The target is a bacterial protein containing a DUF4145 domain. Its binding site spans helices and neighboring loops, where aromatic side chains and prolines form a greasy patch bordered by polar and charged residues.

Target sequence: MTRARLTSTLVQPRATNVAGLPPDVQALYDEARRCIQYTSYTSAVLTLRKLLMHVAVEQGAEPNKSFATYVGHLDENHWIPPNGREWVDKLRSYGNEATHEIKVMSEEEAVQLLDFAEMLLKFVYEFPSKLS

The starting design, a 73-residue minibinder: NKNDFAELMQKIWKLIKEAVEKGEDIEVFKEELDKLFEEYNIDEEIRKELIKETIKVFKKTLKEKKKKKEEEE

A model of the two together, with the target as the first chain:
Amino acid sequence: MTRARLTSTLVQPRATNVAGLPPDVQALYDEARRCIQYTSYTSAVLTLRKLLMHVAVEQGAEPNKSFATYVGHLDENHWIPPNGREWVDKLRSYGNEATHEIKVMSEEEAVQLLDFAEMLLKFVYEFPSKLS
Amino acid sequence: NKNDFAELMQKIWKLIKEAVEKGEDIEVFKEELDKLFEEYNIDEEIRKELIKETIKVFKKTLKEKKKKKEEEE
């Protein structure tokens, strides 16, 4: 396997562009997409955790709170779909395992979390901006 | 405005929860979504995109509910 084979095949970004993102959110979303694109799945999960916390603060949560508080804020304001607590609990679990004990995240786990983030960002930012 | 969309979001999530619980057919669910978005005067172009993304949430919610039920048995 050579680098020439990789450069001759277009590497498609995972997930889609999302309109209406604040600059900080856009940067984190793009970073998470690149992490998955280049198989850095643990980094993608940590970036997605930071992304979710940024979104909560942008939506009115007080800064310097626990991750669980940010999850609660998003849930109470109906930004999280019916099974969304399971998704954000997954994000919390992956982050804790990556920071305290080494755990290699699978592609499937990282892609599922990125897909959740894409969906969340569309409902929090894209659709409201288009409807205003 | 933002309050109107928050209200719509609550109704979307409620509709998904009810449809998943009933095992509702996806085409029936789409019709319910279209009716809801019509009540909120959602522009037709944006409505198509909203339905598309809402269907993704519906399918993921349904898949996760089925997986949990199988694991409990």
């Amino acid at each position: 396997m050579t680098r020439a084979r990789l450069t001759s095949t277009l590497v498609q970004p995972r997930a889609t562009n999302v309109a209406g993102l604040p600059p900080d959110v856009q940067a984190l979303y793009d970073e998470a997409r690149r992490c998955i694109q280049y198989t850095s799945y643990t980094s993608a999960v940590l970036t997605l955790r930071k992304l979710l916390m940024h979104v909560a603060v942008e939506q009115g949560a007080e800064p310097n709170k626990s991750f669980a508080t940010y999850v609660g804020h998003l849930d109470e304001n109906h930004w999280i779909p019916p099974n969304g607590r399971e998704w954000v609990d997954k994000l919390r679990s992956y982050g804790n395992e990556a920071t305290h004990e080494i755990k290699v995240m699978s592609e499937e786990e990282a892609v599922q979390l990125l897909d959740f983030a894409e969906m969340l960002l569309k409902f929090v930012y894209e659709f409201p901006s288009k409807l205003s | 405005n933002k309050n109107d969309f928050a209200e719509l979001m609550q109704k979307i999530w409620k509709l998904i929860k009810e449809a998943v619980e009933k095992g509702e057919d996806i085409e029936v669910f789409k019709e319910e979504l279209d009716k809801l978005f019509e009540e909120y005067n959602i522009d037709e172009e944006i409505r198509k995109e909203l339905i598309k993304e809402t269907i993704k949430v519906f399918k993921k919610t349904l898949k996760e509910k089925k997986k949990k039920k199988e694991e409990e048995e």

The binder's first helix lies against the target's loop from His78 to Pro82 and reaches Phe123, Phe127 and Leu131. Its third helix runs from the target's Lys130 past Lys122 and Met119 to Asn83 and Glu86. Every structure and binding outcome here is computed, and none is measured. Each trial makes one or two swaps in the running best, which at first is the starting design.

## Trial 1: Phe5 and Glu53

For the binder with p.Phe5Leu and p.Glu53Gln, predicted affinity declines sharply. Phe5, in the first helix, normally nestles against the target's Phe123, Phe127, Pro128 and Leu131, while Glu53, in the third, forms a salt bridge with target Lys122. The variant cannot be placed reliably on the target. Losing the ring, the charge or both could be responsible.

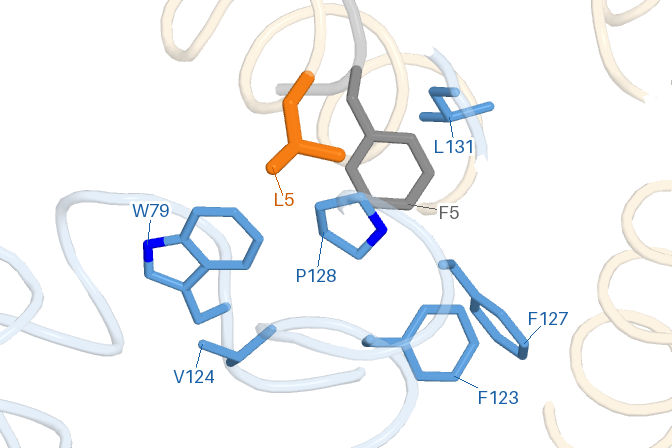
The p.Phe5Leu swap near target Phe123, Phe127 and Leu131, with the old side chain gray, the new one orange and target residues blue. Dashes in these pictures mark polar contacts in a single prediction; only those that persist from model to model count as bonds in the text.

## Trial 2: Trp13 and Glu49

Compared with the running best, the binder carrying p.Trp13Phe and p.Glu49Tyr shows a loss of predicted affinity. Phenylalanine still meets the target's Pro81, Pro82 and Phe123, but lacks the ring NH that lets Trp13 hydrogen bond to the His78 backbone. Tyr49 trades a salt bridge with target Lys130 for packing there and a hydrogen bond to Glu126. Either lost polar link may matter.

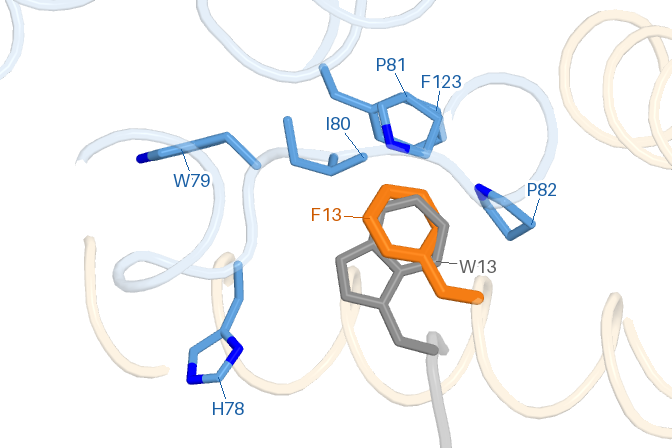
The p.Trp13Phe swap with target His78, Pro81, Pro82 and Phe123.

## Trial 3: Ile46

The computed binding call for p.Ile46Arg is a large loss. Ile46, in the third helix, rests on the target's Lys130 and Leu131, and with arginine there no dependable complex emerges. A long, charged side chain probably suits this greasy contact poorly.

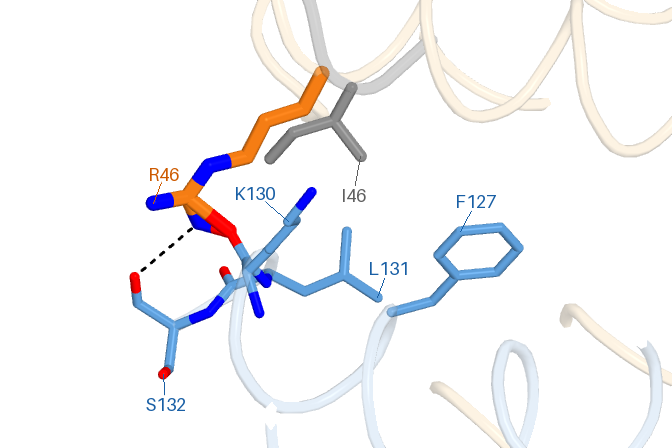
The p.Ile46Arg swap beside target Phe127, Lys130 and Leu131.

## Trial 4: Glu53 and Glu64

On this prediction, p.Glu53Lys with p.Glu64Ser would make binding weaker. Position 53 gives up its salt bridge to target Lys122 and its packing on Phe123 and Phe127, and merely brushes Glu118 and Met119. Repulsion between the lysines is a plausible cause. However, the short Ser64 also drops glutamate's hydrogen bonds to target Asn83 and Trp87, so the blame cannot be assigned.

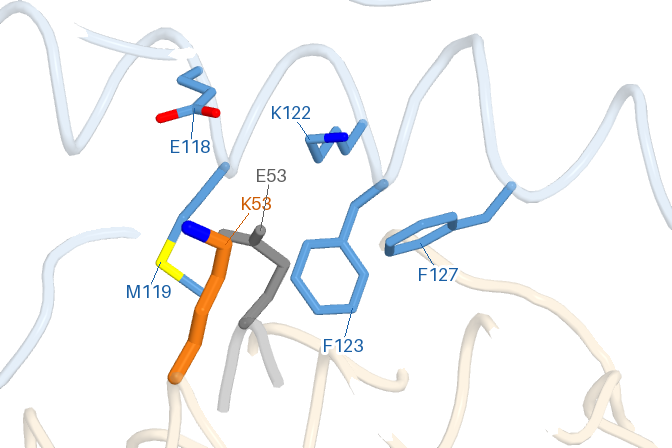
The p.Glu53Lys swap with target Glu118, Met119 and Lys122.

## Trial 5: Glu49 and Thr61

For the variant with p.Glu49His and p.Thr61Leu, the modelled strength of binding shrinks greatly. Beforehand, Glu49 pairs with target Lys130 and Thr61 leans on target Asn83. Histidine removes the negative charge, and leucine puts greasy bulk beside a polar residue. With no trustworthy placement for the variant, both explanations remain guesses.

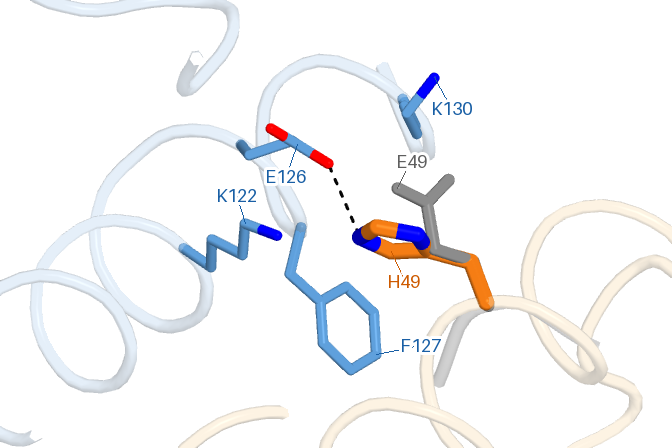
The p.Glu49His swap near target Glu126, Phe127 and Lys130.

## Trial 6: Phe5 and Leu50

With p.Phe5Ile and p.Leu50Gln, predicted affinity declines. Ile5 keeps hold of the target's Pro128 and Leu131 but no longer reaches Phe123 or Phe127. Gln50 still touches Phe127, though it offers a polar amide in place of hydrocarbon. The binder's Leu8, Phe37 and Ile46 pick up contact with that ring as Glu49 and Glu53 lose it, a rearrangement that apparently fails to compensate.

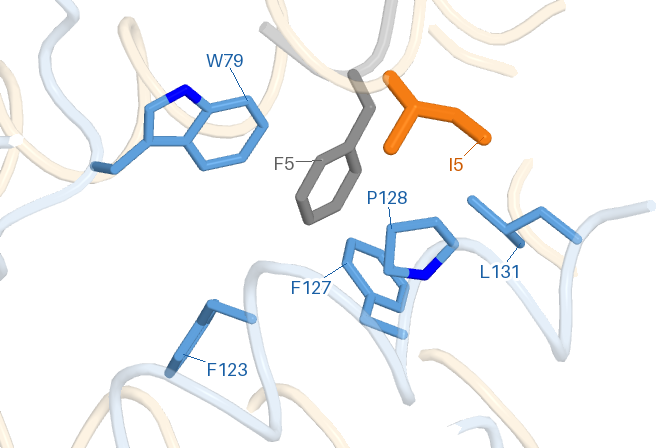
The p.Phe5Ile swap among target Phe123, Phe127, Pro128 and Leu131.

## Trial 7: Ile46 and Val57

Relative to the running best, the binder carrying p.Ile46Asp and p.Val57Thr shows a large loss of predicted affinity. Both swaps add polarity at nonpolar contacts: Ile46 sits against target Lys130 and Leu131, and Val57 against Met119. The new binding geometry is unresolved, but burying aspartate's charge would likely be costly.

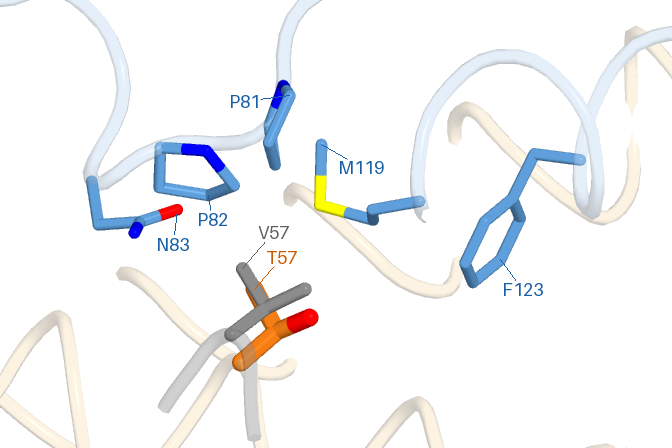
The p.Val57Thr swap with target Pro81, Met119 and Phe123.

## Trial 8: Leu50 and Lys60

The predicted binding call for p.Leu50Tyr with p.Lys60His is a loss. Tyr50 keeps leucine's packing on target Phe127 and adds a hydrogen bond to its backbone. His60 packs and hydrogen bonds with target Asn83, which lysine only grazes. These contacts look favorable and do not explain the result.

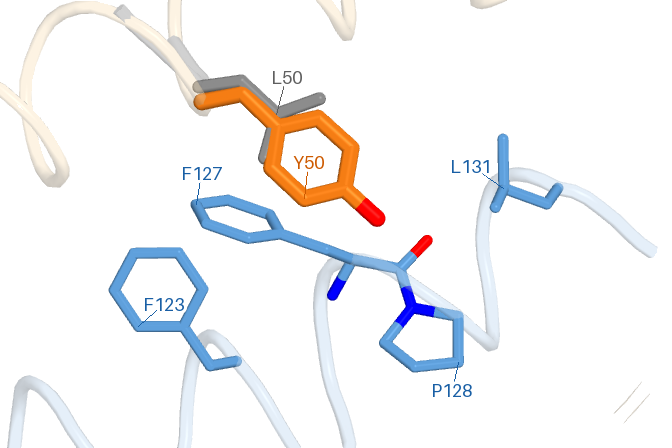
The p.Leu50Tyr swap beside target Phe123, Phe127 and Leu131.

## Trial 9: Phe5 and Ile46

On this prediction, p.Phe5Leu with p.Ile46Glu would make binding far weaker. Both original residues touch target Leu131, from different helices, and the variant finds no convincing position. Glutamate joins arginine and aspartate as a charge at position 46 that accompanies a large drop, although the smaller Leu5 may contribute.

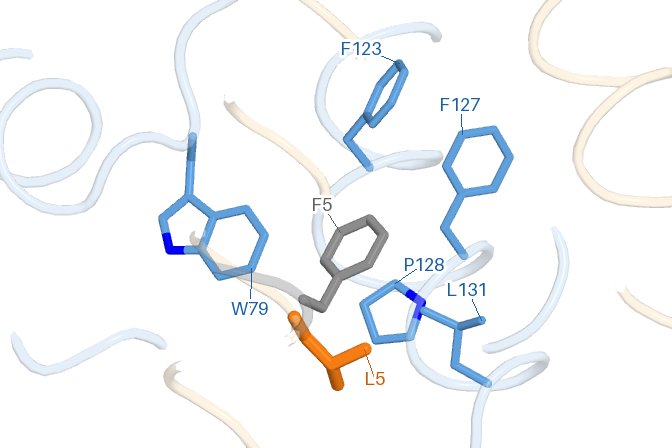
The p.Phe5Leu swap with target Trp79, Phe127, Pro128 and Leu131.

## Trial 10: Leu50 and Glu64

For the variant with p.Leu50Met and p.Glu64Tyr, the predicted strength of binding grows. Flexible, nonpolar Met50 preserves the contact with target Phe127. Tyr64 only skims target Asn83, giving up glutamate's hydrogen bonds but also removing a negative charge near target Glu86. Relief of that repulsion or a better fit at position 50 could explain the gain. Both swaps enter the running best.

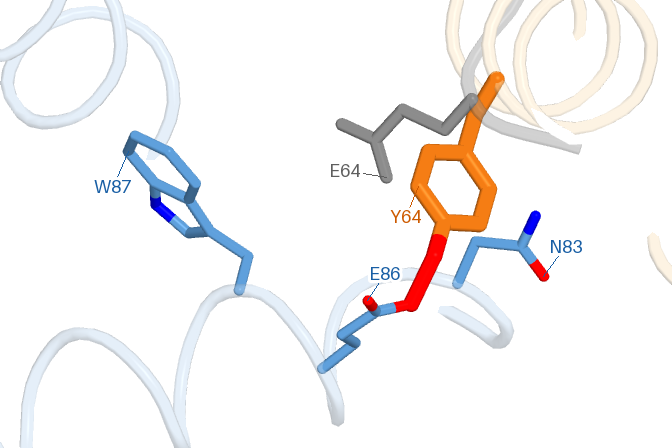
The p.Glu64Tyr swap near target Asn83, Glu86 and Trp87.

## Trial 11: Val57

For the p.Val57Ile variant, predicted affinity holds steady. In the running best, valine rests on target Pro81, and the larger isoleucine reaches Met119 and Phe123 as well. There seems to be room for the extra carbon but little reward for it, so Val57 stays.

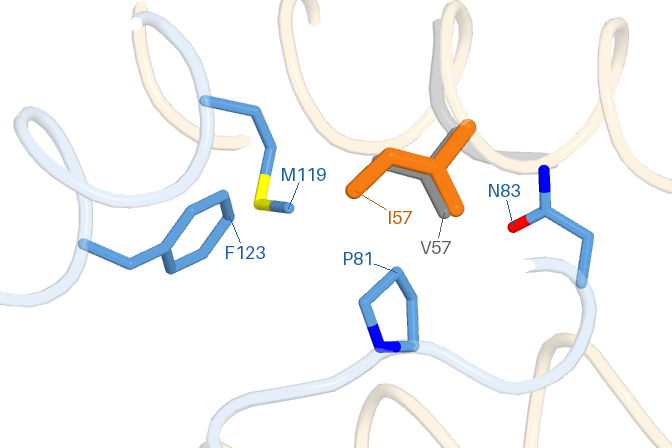
The p.Val57Ile swap among target Pro81, Met119 and Phe123.

## Trial 12: Trp13 and Ile42

Against the running best, the binder carrying p.Trp13Ser and p.Ile42Met shows a steep loss of predicted affinity. Tryptophan spreads across target Ile80, Pro81, Pro82 and Phe123 and bonds to the His78 backbone, whereas little serine hardly reaches that surface. Met42, in a binder loop, loses isoleucine's contact with target Leu131. The missing ring is a likely cause, though this trial does not isolate it.

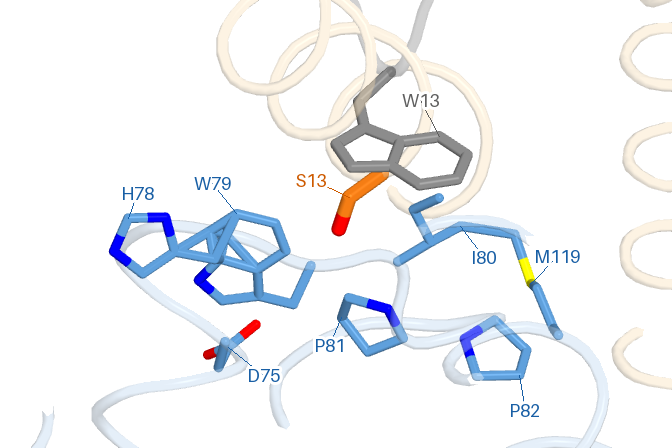
The p.Trp13Ser swap with target His78, Ile80, Pro81 and Pro82.

## Trial 13: Lys17 and Glu53

The computed binding call for p.Lys17Glu with p.Glu53Gln is a loss. Position 17 touches target Pro82 with either charge. Gln53 stays against target Lys122 and Phe127 but loses the salt bridge and the Phe123 contact. This again suggests that an acid suits position 53, although each replacement has come with a second swap.

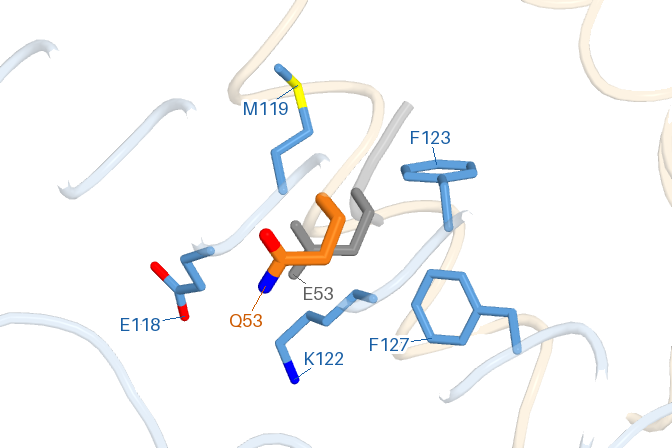
The p.Glu53Gln swap beside target Lys122, Phe123 and Phe127.

## Trial 14: Ala6

On this prediction, p.Ala6Gln would make binding stronger. Alanine, in the first helix, makes no lasting contact with the target. Glutamine is long enough to lie against target Trp79 and hydrogen bond to the backbone of Asn77. The swap stands alone, so it earns the credit, probably for extending the edge of the interface. It joins the running best.

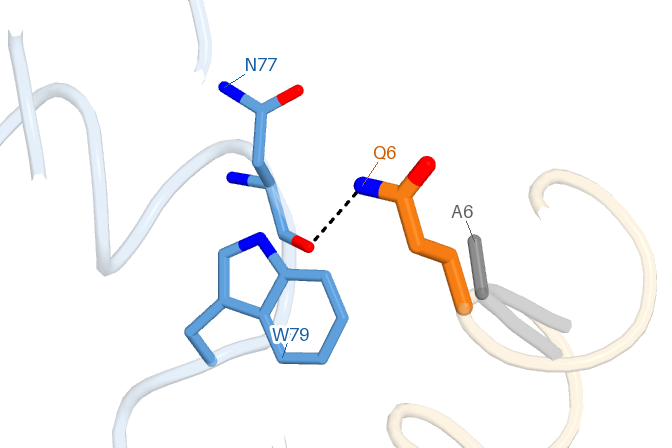
The p.Ala6Gln swap with target Asn77 and Trp79.

## Trial 15: Ile46

For the p.Ile46Thr variant, the expected strength of binding shrinks. Threonine is branched like isoleucine but smaller and more polar, and it keeps target Lys130 while losing Leu131. The drop is milder than with the charged replacements, consistent with a position that prefers hydrophobic bulk.

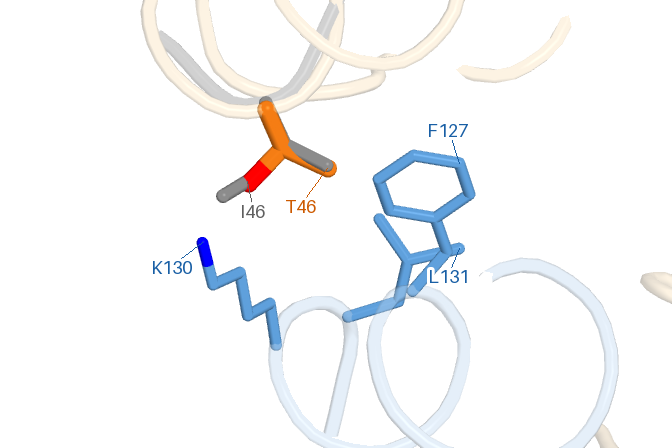
The p.Ile46Thr swap near target Phe127, Lys130 and Leu131.

## Trial 16: Ile42

With p.Ile42Val, modelled affinity is about unchanged. Trimming a carbon from this loop residue reduces its packing on target Leu131 to a faint touch. That contact appears to matter less than the one from the binder's Ile46. The running best keeps Ile42.

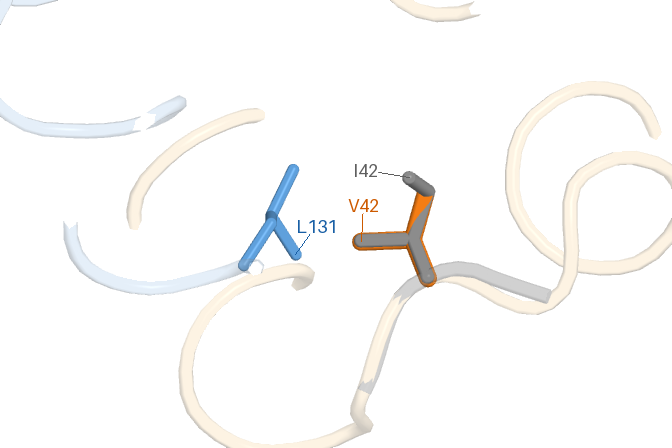
The p.Ile42Val swap beside target Leu131.

## Trial 17: Lys2 and Lys60

Compared with the running best, the binder carrying p.Lys2Gln and p.Lys60Ser loses predicted affinity. Gln2 lacks lysine's hydrogen bond to target Gln59. Ser60 gains one to target Asn83 but removes a positive charge near Asp115. Either loss could outweigh the new bond.

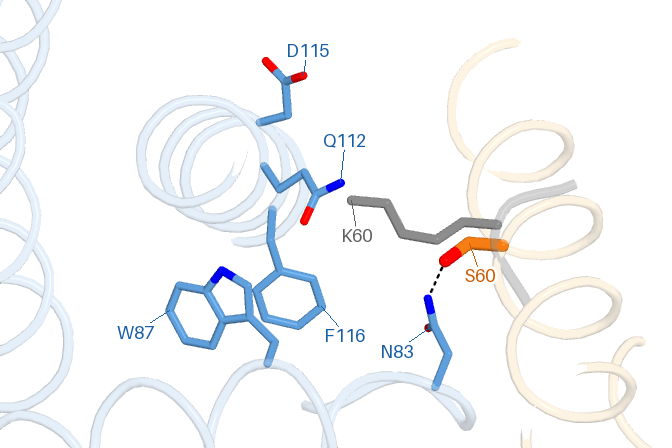
The p.Lys60Ser swap with target Asn83, Trp87 and Asp115.

## Trial 18: Phe5 and Gln10

The predicted binding call for p.Phe5Tyr with p.Gln10Lys is a gain. Tyrosine retains the ring's packing on target Trp79, Pro128 and Leu131, adds Phe123, and hydrogen bonds to that residue's backbone. Lys10 lies on target His78 just as glutamine does. The new hydroxyl is the more visible explanation, but the added charge could also help. Both swaps carry forward.

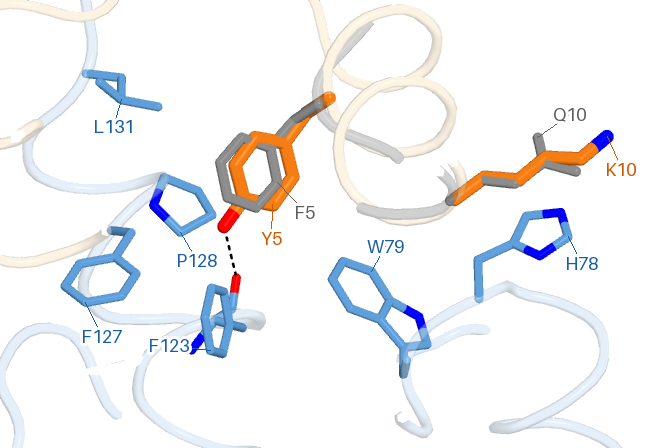
The p.Phe5Tyr and p.Gln10Lys swaps with target His78, Trp79, Phe123 and Pro128.

## Trial 19: Tyr5 and Gln6

On this prediction, p.Tyr5Arg with p.Gln6Tyr would make binding much weaker. Arg5 still touches target Pro128 and Leu131 and bonds to the Pro128 backbone, but lets go of Trp79 and Phe123. Tyr6 lies against target Trp79 and Pro128 without glutamine's bond to Asn77. A charge in the aromatic patch and the lost Asn77 bond may both hurt, and neither swap is kept.

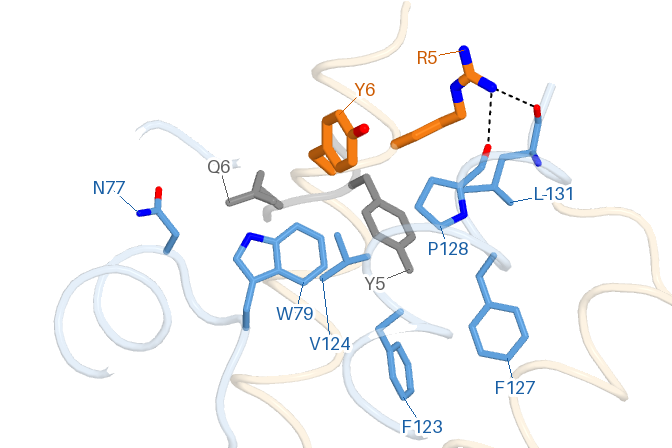
The p.Tyr5Arg and p.Gln6Tyr swaps near target Asn77, Trp79, Phe123 and Pro128.

## What the target wants

The overall best design comes from trial 18 and carries p.Phe5Tyr, p.Ala6Gln, p.Gln10Lys, p.Leu50Met and p.Glu64Tyr. It is predicted to bind far better than the start, with a confidently modelled interface.

Final sequence: NKNDYQELMKKIWKLIKEAVEKGEDIEVFKEELDKLFEEYNIDEEIRKEMIKETIKVFKKTLKYKKKKKEEEE

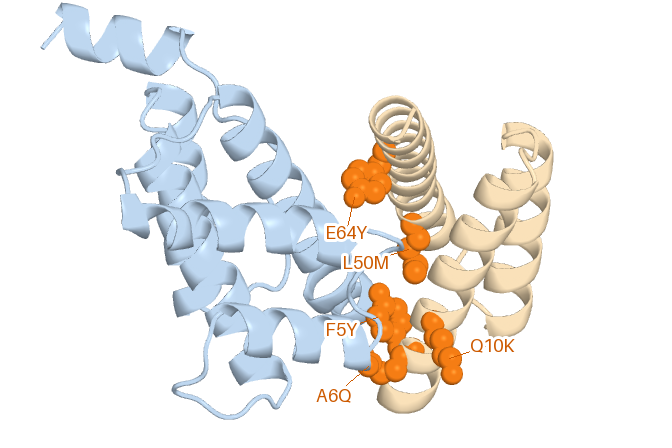
The whole final complex, with the target pale blue, the binder pale orange and the side chains that differ from the start as orange spheres.

On the binder's first helix, the predictions favor aromatic side chains that also hydrogen bond to the target's backbone: Tyr5 at Phe123, and Trp13 at His78 with its ring across Pro81 and Pro82. Beside them, glutamine at position 6 supplies the reach and the amide to bond with target Asn77.

Along the third helix, they favor nonpolar side chains on the greasy patch: Ile46 against target Leu131, Met50 against Phe127, and valine or isoleucine at 57 near Pro81 and Met119. Around these, the binder's Glu49, Glu53, Lys60 and Lys68 pair with the target's Lys130, Lys122, Asp115 and Glu86, respectively. In the final model, the binder's Tyr64 also settles against target Asn83 and Trp87 and bonds to Glu86.

The predictions argue against charge or polarity at position 46. With less certainty, because those swaps come in pairs, they also argue against removing the ring at 5, shrinking Trp13 or giving up the acid at 53.